The target is a cysteine methyltransferase from Gammaproteobacteria: MSEQHARVHAALRRIPAGRVVSYGQLAAQAGIPRGARVAVAALRSAPDDAELPWHRVLRADGRIGFPPDHPLHGEQRLRLQNEGVVVVDGRVSMSRYRADDRPANSLLLPAVDDP

The starting nanobody, numbered sequentially rather than by an antibody scheme: QVQLVESGGGLVQPGGSLRLSCAASGFTFSKFNMYWVRQPPGKGLEWVSGINGNGSITIYADSVEGRFTIIRDNDKKMVYLQMTSLKTEDTAVYYCAKGVNGISGFGKMYEGQGTQVTVSS

Modelled complex:
Amino acid sequence: MSEQHARVHAALRRIPAGRVVSYGQLAAQAGIPRGARVAVAALRSAPDDAELPWHRVLRADGRIGFPPDHPLHGEQRLRLQNEGVVVVDGRVSMSRYRADDRPANSLLLPAVDDP
Amino acid sequence: QVQLVESGGGLVQPGGSLRLSCAASGFTFSKFNMYWVRQPPGKGLEWVSGINGNGSITIYADSVEGRFTIIRDNDKKMVYLQMTSLKTEDTAVYYCAKGVNGISGFGKMYEGQGTQVTVSS
Repeated sequence: MSEQHARVHAALRRIPAGRVVSYGQLAAQAGIPRGARVAVAALRSAPDDAELPWHRVLRADGRIGFPPDHPLHGEQRLRLQNEGVVVVDGRVSMSRYRADDRPANSLLLPAVDDP
Repeated sequence: QVQLVESGGGLVQPGGSLRLSCAASGFTFSKFNMYWVRQPPGKGLEWVSGINGNGSITIYADSVEGRFTIIRDNDKKMVYLQMTSLKTEDTAVYYCAKGVNGISGFGKMYEGQGTQVTVSS
């Protein structure tokens, strides 16, 4: 469990400001296939002082995962809007804002990571 | 330690106006989003309004948009809620809330005692 959470956290930190992923995409980038629930658990259990960009993670359809009247819904919305991400009725256009789906071993990453 | 002290509540007639204040201390105020939430009688908490750290972005619940204005003063470490065109449905205890760094910090958003707003003729 904690090793999978560490991989989710590392993948999350690589998502740039102004871009978003779904929980399933985040889990896949962490090497956890069909791991959306693991991604949710990793974000919910992270210490507050870890300062993870949790606001960049959405449901697959681009919806914020909290009900509209929940205070964390407002927190996520404001953090996204502060990065220039448009939120309409609690939804973000995944086609416009989805982060590059490159794994850590992609051609665009430096080949300095020695096993 | 984080402290949030709400004030300015009271009894007003429908259509009236009221300004709530929140004095904040114990944290770097300008780094955090700030919120107003409310608890109507016999109901759970509902989110009302939010403002980002430098005040450039404000958001509102549909039920209050156009009637309420959230304002912050980073020099005085104050958040205000200017309420106009008040309705009986706005009757609630109003709480100031501080943003959190992560989801696990949610339980620390509500530190104050709240201030009662009663809208009745």

Every structure and binding effect here is computed, not measured.

Q: Would changing glycine 102 to glutamate and tyrosine 110 to methionine hurt the binder's grip on the target?

A: No, it is predicted to improve it. Gly102 offers only a backbone hydrogen bond to target Asp48, whereas Glu102 rests against target Asp48 and Ala50 and hydrogen-bonds to the backbone of Glu51 and Leu52. Met110 gives up the tyrosine's contact with target Pro71. The fuller hold on the loop plausibly drives the gain, though the substitutions are not tested separately. This mutant becomes the incumbent, the best design so far and the base for further changes.

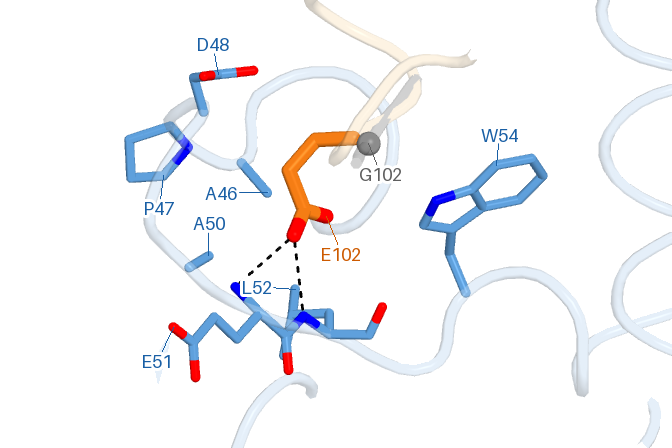
Glycine 102 to glutamate near target Asp48, Ala50, Glu51 and Leu52, with the old side chain gray, the new one orange and target residues blue. In every panel, a dashed line is a polar contact in that particular model; some don't hold up in repeat predictions, and the text doesn't count them.

Q: Should I expect isoleucine 103 to valine plus phenylalanine 106 to serine to boost binding?

A: No, expect a decline. Val103 still meets target Leu43, Arg44, Trp54 and Phe66, and adds Leu72. Ser106 keeps target Leu72 but lets go of His70 and Pro71. Both side chains shrink, so less nonpolar surface may be buried, but neither can be singled out. The incumbent stays.

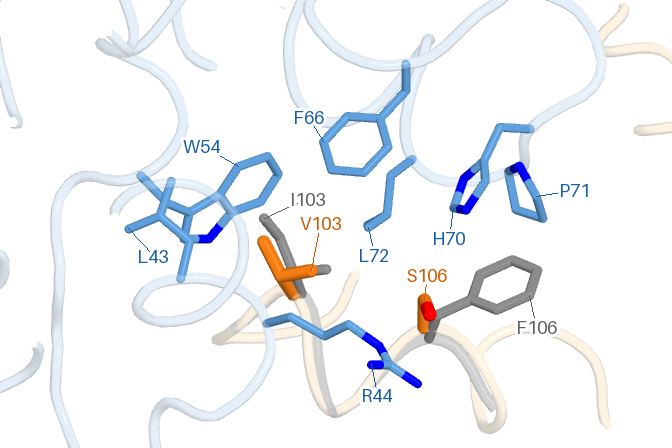
Isoleucine 103 to valine and phenylalanine 106 to serine, with target Trp54, Phe66, Pro71 and Leu72.

Q: Is phenylalanine 106 to valine a gain or a loss for binding?

A: Seemingly a gain, by prediction. The ring spans target His70, Pro71 and Leu72, while valine touches only Leu72. A compact hydrophobic group suits a leucine neighbor, but the contacts alone do not explain the improvement. Val106 joins the incumbent.

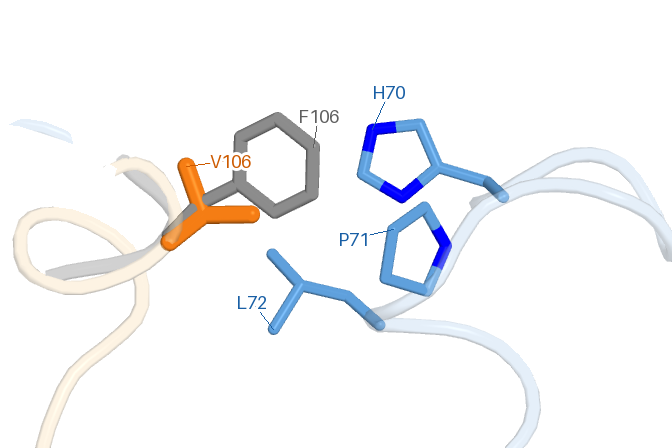
Phenylalanine 106 to valine beside target His70, Pro71 and Leu72.

Q: What's isoleucine 57 to tyrosine likely to do to binding?

A: Likely nothing, as modelled. Ile57 lies along a target helix at Leu78, Gln81 and Asn82. Tyrosine loses Leu78 but adds a hydrogen bond to the Gln81 backbone, perhaps an even trade of nonpolar for polar contact. The incumbent keeps Ile57.

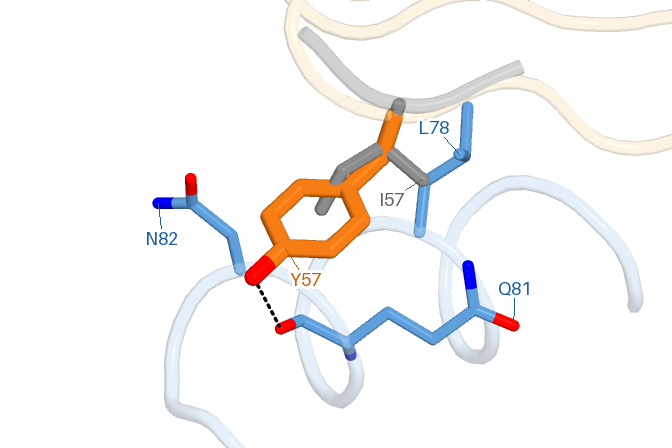
Isoleucine 57 to tyrosine beside target Leu78, Gln81 and Asn82.

Q: Would valine 106 to leucine hurt the binder's grip?

A: Yes, it is predicted to weaken binding. Leucine reaches beyond target Leu72 to His70 and Pro71, much as phenylalanine does. Touching more of this patch apparently brings no reward in itself, and Val106 stays.

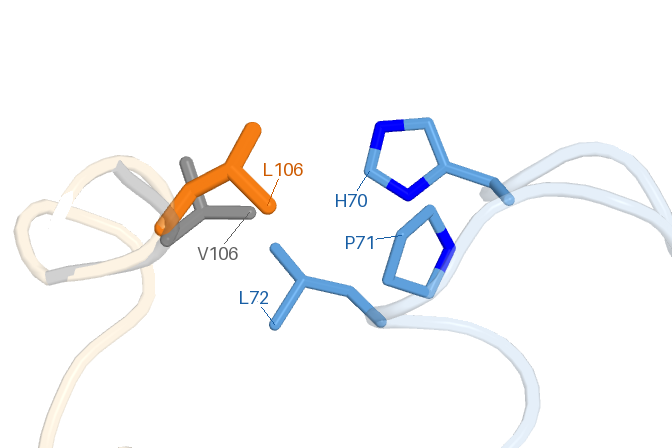
Valine 106 to leucine with target His70, Pro71 and Leu72.

Q: Should I expect asparagine 101 to arginine to boost binding?

A: No, a decline is expected. Asn101 nestles against target Asp48 and hydrogen-bonds to it. Arginine keeps the backbone bonds to target Trp54 and Arg79 but loses Asp48, despite their opposite charges. It may be too long to take up asparagine's close-range role. The incumbent stands.

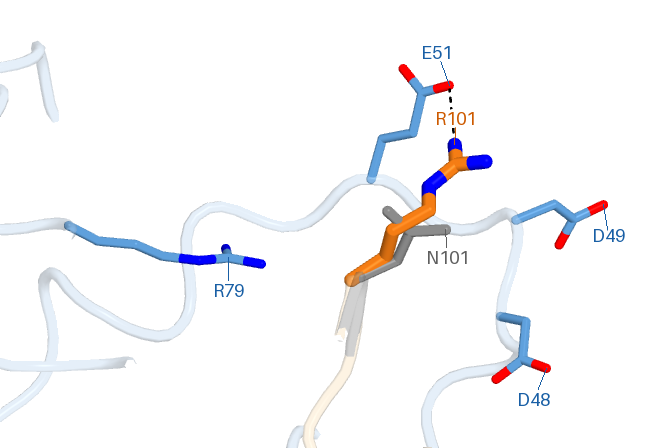
Asparagine 101 to arginine near target Asp48, Glu51 and Arg79.

Q: In your view, is isoleucine 103 to asparagine a gain or a loss?

A: Seemingly a loss, and a large one in the prediction. Ile103 sits in a mostly hydrophobic pocket of target Leu43, Arg44, Trp54, Phe66 and Leu72. The mutant cannot be placed reliably, so its contacts are unknown. A polar amide would presumably shed water here with little in return. Ile103 stays.

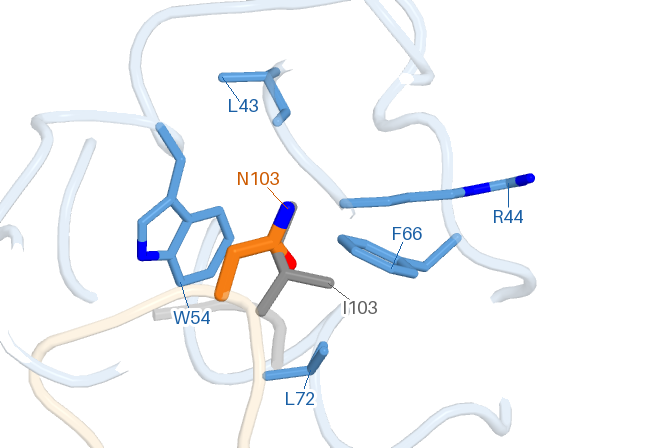
Isoleucine 103 to asparagine with target Leu43, Arg44, Trp54, Phe66 and Leu72.

Q: What are glutamate 102 to phenylalanine and serine 104 to tyrosine likely to do together?

A: Likely diminish predicted binding sharply. Glu102 and Ser104 hydrogen-bond to the target's loop backbone, the former at Glu51 and Leu52, the latter at Ala46. Those bonds vanish: Phe102 leans on target Leu43, Arg44 and Asp48, and Tyr104 on Arg44. Aromatic bulk seems a poor replacement for polar anchoring, though the blame cannot be divided. Neither substitution is kept.

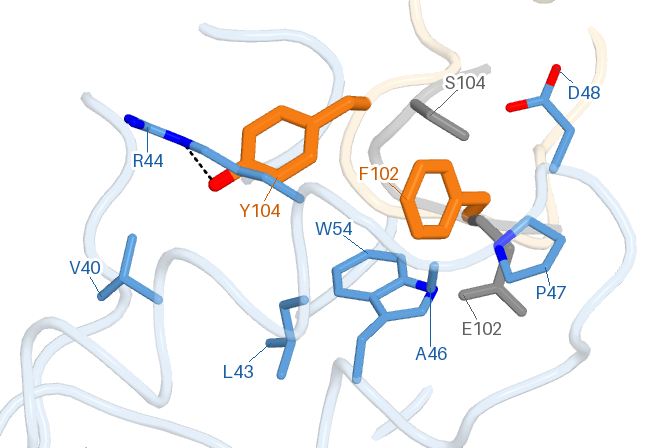
Glutamate 102 to phenylalanine and serine 104 to tyrosine near target Leu43, Arg44, Ala46 and Asp48.

Q: Would isoleucine 59 to leucine hurt the binder's grip?

A: No, predicted binding holds steady. Leucine loses target Gly74 but still lies against Arg77 and Leu78 on the helix. Its matching size and greasiness probably let it do much the same job. The incumbent retains Ile59.

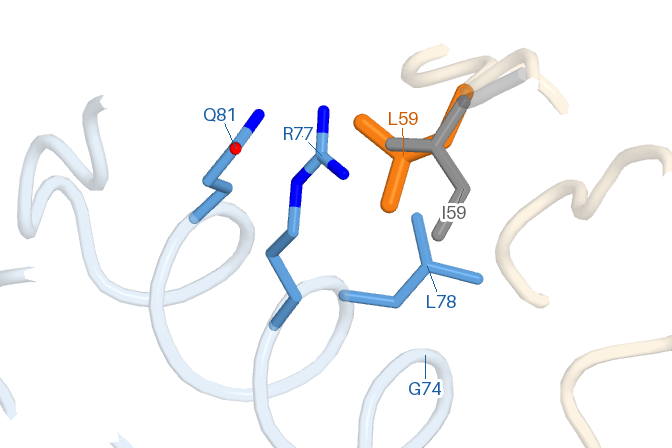
Isoleucine 59 to leucine beside target Gly74, Arg77 and Leu78.

Q: Should I expect valine 100 to lysine to boost binding?

A: No, expect a steep decline. Either residue bonds to target Arg79 through its backbone, but in the mutant, binder Asn101 loses its hydrogen bond to target Asp48 and bonds to Arg79 by its side chain instead of its backbone. A positive charge near that arginine may unsettle the binder's loop. Val100 stays.

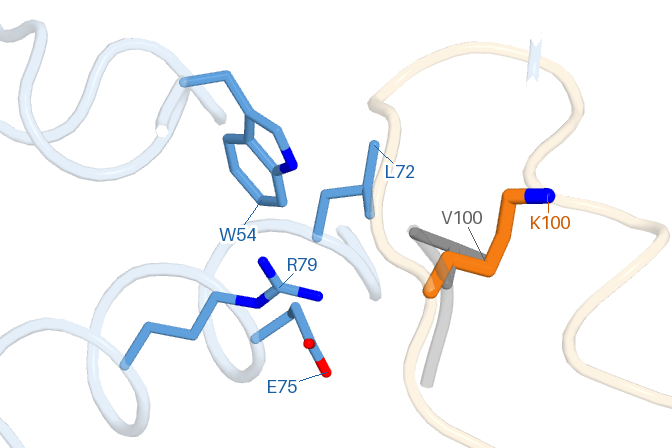
Valine 100 to lysine near target Trp54, Leu72, Glu75 and Arg79.

Q: Is tyrosine 35 to phenylalanine with isoleucine 103 to histidine a gain or a loss?

A: Seemingly a loss, as computed. Phe35 still covers target Gly74, Glu75 and Leu78, but lacks the hydroxyl that bonds to Glu75. His103 keeps target Leu43, Trp54 and Phe66 while losing Arg44 and Leu72. Either the missing bonds or a polar ring in the greasy pocket could be responsible. The incumbent is unchanged.

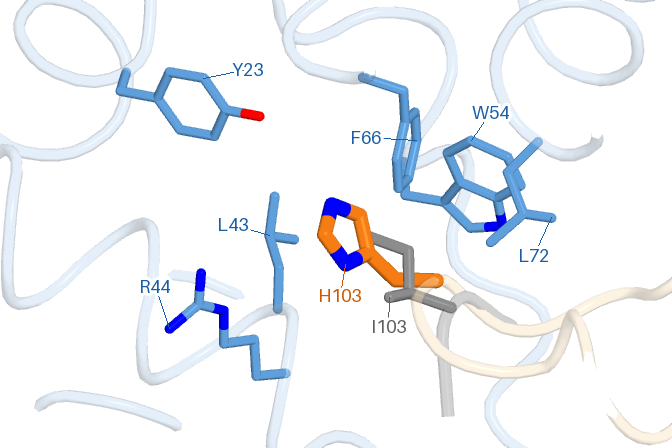
Isoleucine 103 to histidine among target Leu43, Arg44, Trp54, Phe66 and Leu72.

Q: What's tyrosine 35 to asparagine plus isoleucine 59 to glutamine likely to do?

A: Likely diminish binding greatly, says the prediction. The short Asn35 only grazes target Gly74, Glu75 and Leu78, without tyrosine's hydrogen bonds. Gln59 keeps target Arg77 and Leu78, loses Gly74 and bonds to Gln81. Together they probably leave too little hydrophobic cover on the helix. Both are dropped.

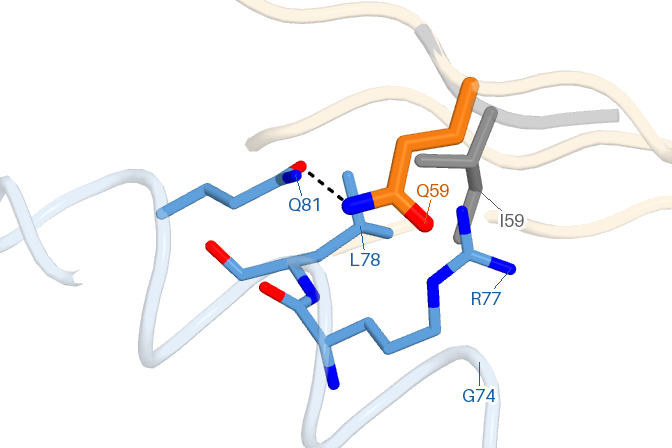
Isoleucine 59 to glutamine beside target Gly74, Arg77, Leu78 and Gln81.

Q: Would tyrosine 35 to methionine with glycine 105 to serine hurt the binder's grip?

A: No, it is predicted to improve it. Met35 stays against target Gly74 and Glu75, giving up Leu78 and tyrosine's hydrogen bonds. Ser105 bonds to target Asp48, where glycine has no lasting contact. Binder Asn33 and Val37 also settle against target Glu75 and Pro71, respectively. Methionine's flexibility, serine's hydroxyl or both may help.

Binder Asn101 loses its bonds to target Asp48 and Arg79, as it does in several poorer mutants, so those bonds appear dispensable here. Both substitutions enter the incumbent.

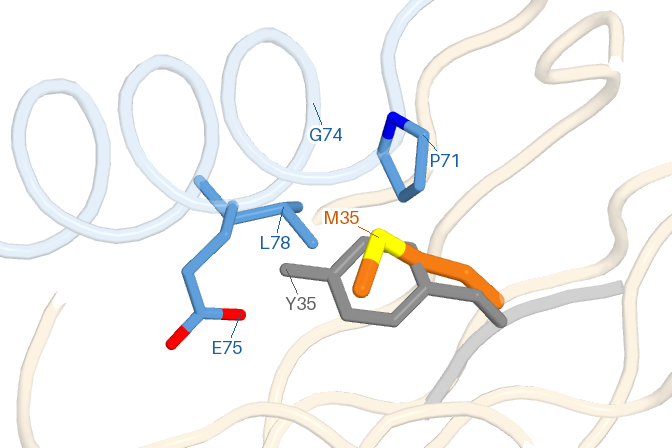
Tyrosine 35 to methionine near target Pro71, Gly74, Glu75 and Leu78.

Q: Should I expect asparagine 101 to leucine plus valine 106 to isoleucine to boost binding?

A: No, expect a decline. Leu101 preserves the backbone bond to target Trp54, and Ile106 touches target Leu72 just as valine does. These contacts leave the drop unexplained, and the incumbent stays.

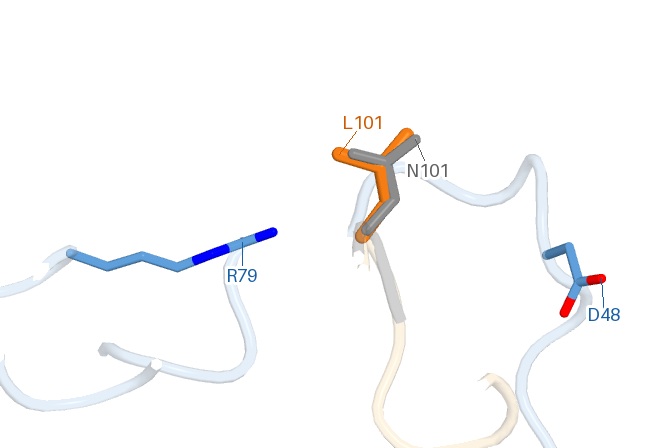
Asparagine 101 to leucine near target Asp48 and Arg79.

Q: Would you call glycine 99 to arginine a gain or a loss?

A: Seemingly a loss in predicted binding. Gly99 just brushes target Glu75. Arginine presses against Glu75 and Arg79, bringing its positive charge close to that of the target arginine. Repulsion plausibly outweighs the added contact, and Gly99 is retained.

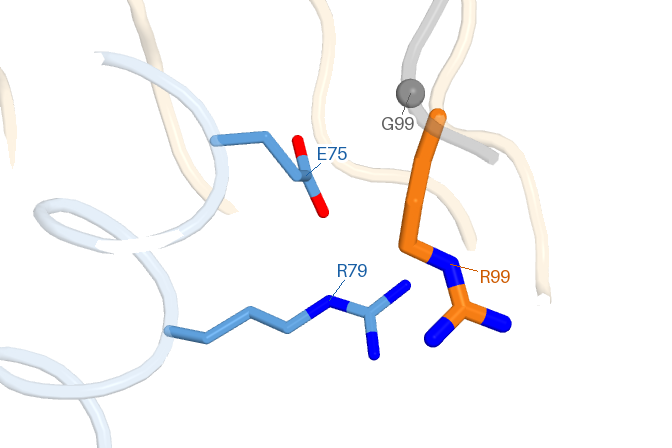
Glycine 99 to arginine beside target Glu75 and Arg79.

Q: What's glycine 99 to lysine likely to do to binding?

A: Likely diminish it, by a large predicted margin. Lysine also puts a positive charge near target Arg79, but loses glycine's light touch on Glu75 and makes none of arginine's packing. Repulsion with less compensation could explain the steeper fall. The incumbent stands.

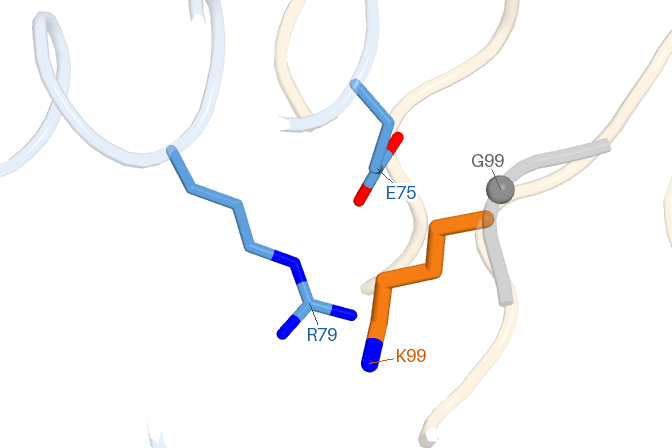
Glycine 99 to lysine beside target Glu75 and Arg79.

Q: Would valine 106 to phenylalanine hurt the binder's grip?

A: No, binding is expected to hold steady. The ring adds target His70 and Pro71 to valine's contact with Leu72. Valine's earlier advantage does not reappear now that Met35 and Ser105 are present, so the preference may depend on the surrounding design. Val106 stays.

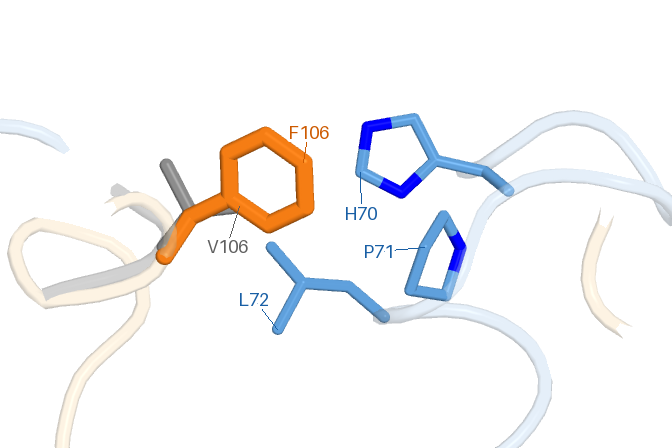
Valine 106 to phenylalanine with target His70, Pro71 and Leu72.

The best design overall carries tyrosine 35 to methionine, glycine 102 to glutamate, glycine 105 to serine, phenylalanine 106 to valine and tyrosine 110 to methionine. It is predicted to bind far better than the start, and its interface is modelled with confidence.

Its sequence is: QVQLVESGGGLVQPGGSLRLSCAASGFTFSKFNMMWVRQPPGKGLEWVSGINGNGSITIYADSVEGRFTIIRDNDKKMVYLQMTSLKTEDTAVYYCAKGVNEISSVGKMMEGQGTQVTVSS

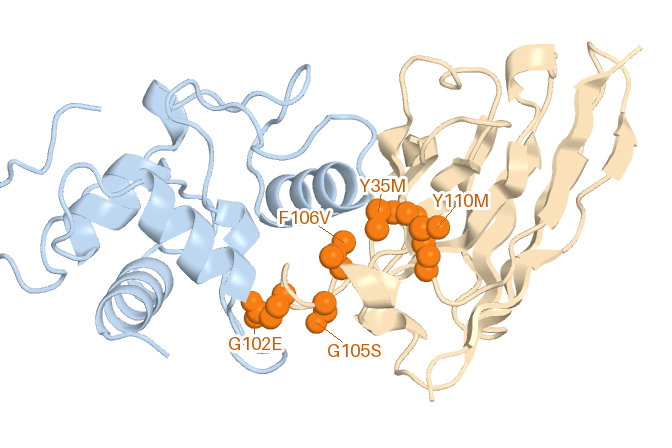
The whole final complex, with the target pale blue, the binder pale orange and side chains that differ from the start as orange spheres.

So what does this target want? The predictions favor a hydrophobic anchor flanked by polar contacts. Binder Ile103 supplies the anchor against target Arg44, Trp54 and Phe66, and every mutant that replaces it fares worse, although only asparagine is tested alone. Around it, binder Glu102 and Ser104 hydrogen-bond to the target's loop backbone, while Ser105 and Lys108 engage target Asp48 through a hydrogen bond and a salt bridge.

Along the target helix from Gly74 to Asn82, the predictions favor substantial nonpolar side chains: methionine at binder position 35, isoleucine or tyrosine at 57, and isoleucine or leucine at 59. Binder Asn33 and Asn52 add hydrogen bonds there, and binder Trp47 pairs backbones with target Asp69. At binder position 106, valine is enough to meet target Leu72; phenylalanine matches it in the final design, while leucine does worse where tested.

The predictions also favor keeping binder Gly99, Val100 and Asn101, and avoiding positive charge at these positions near target Arg79. They likewise weigh against a polar residue at 103, paired aromatics at 102 and 104, and paired amides at 35 and 59.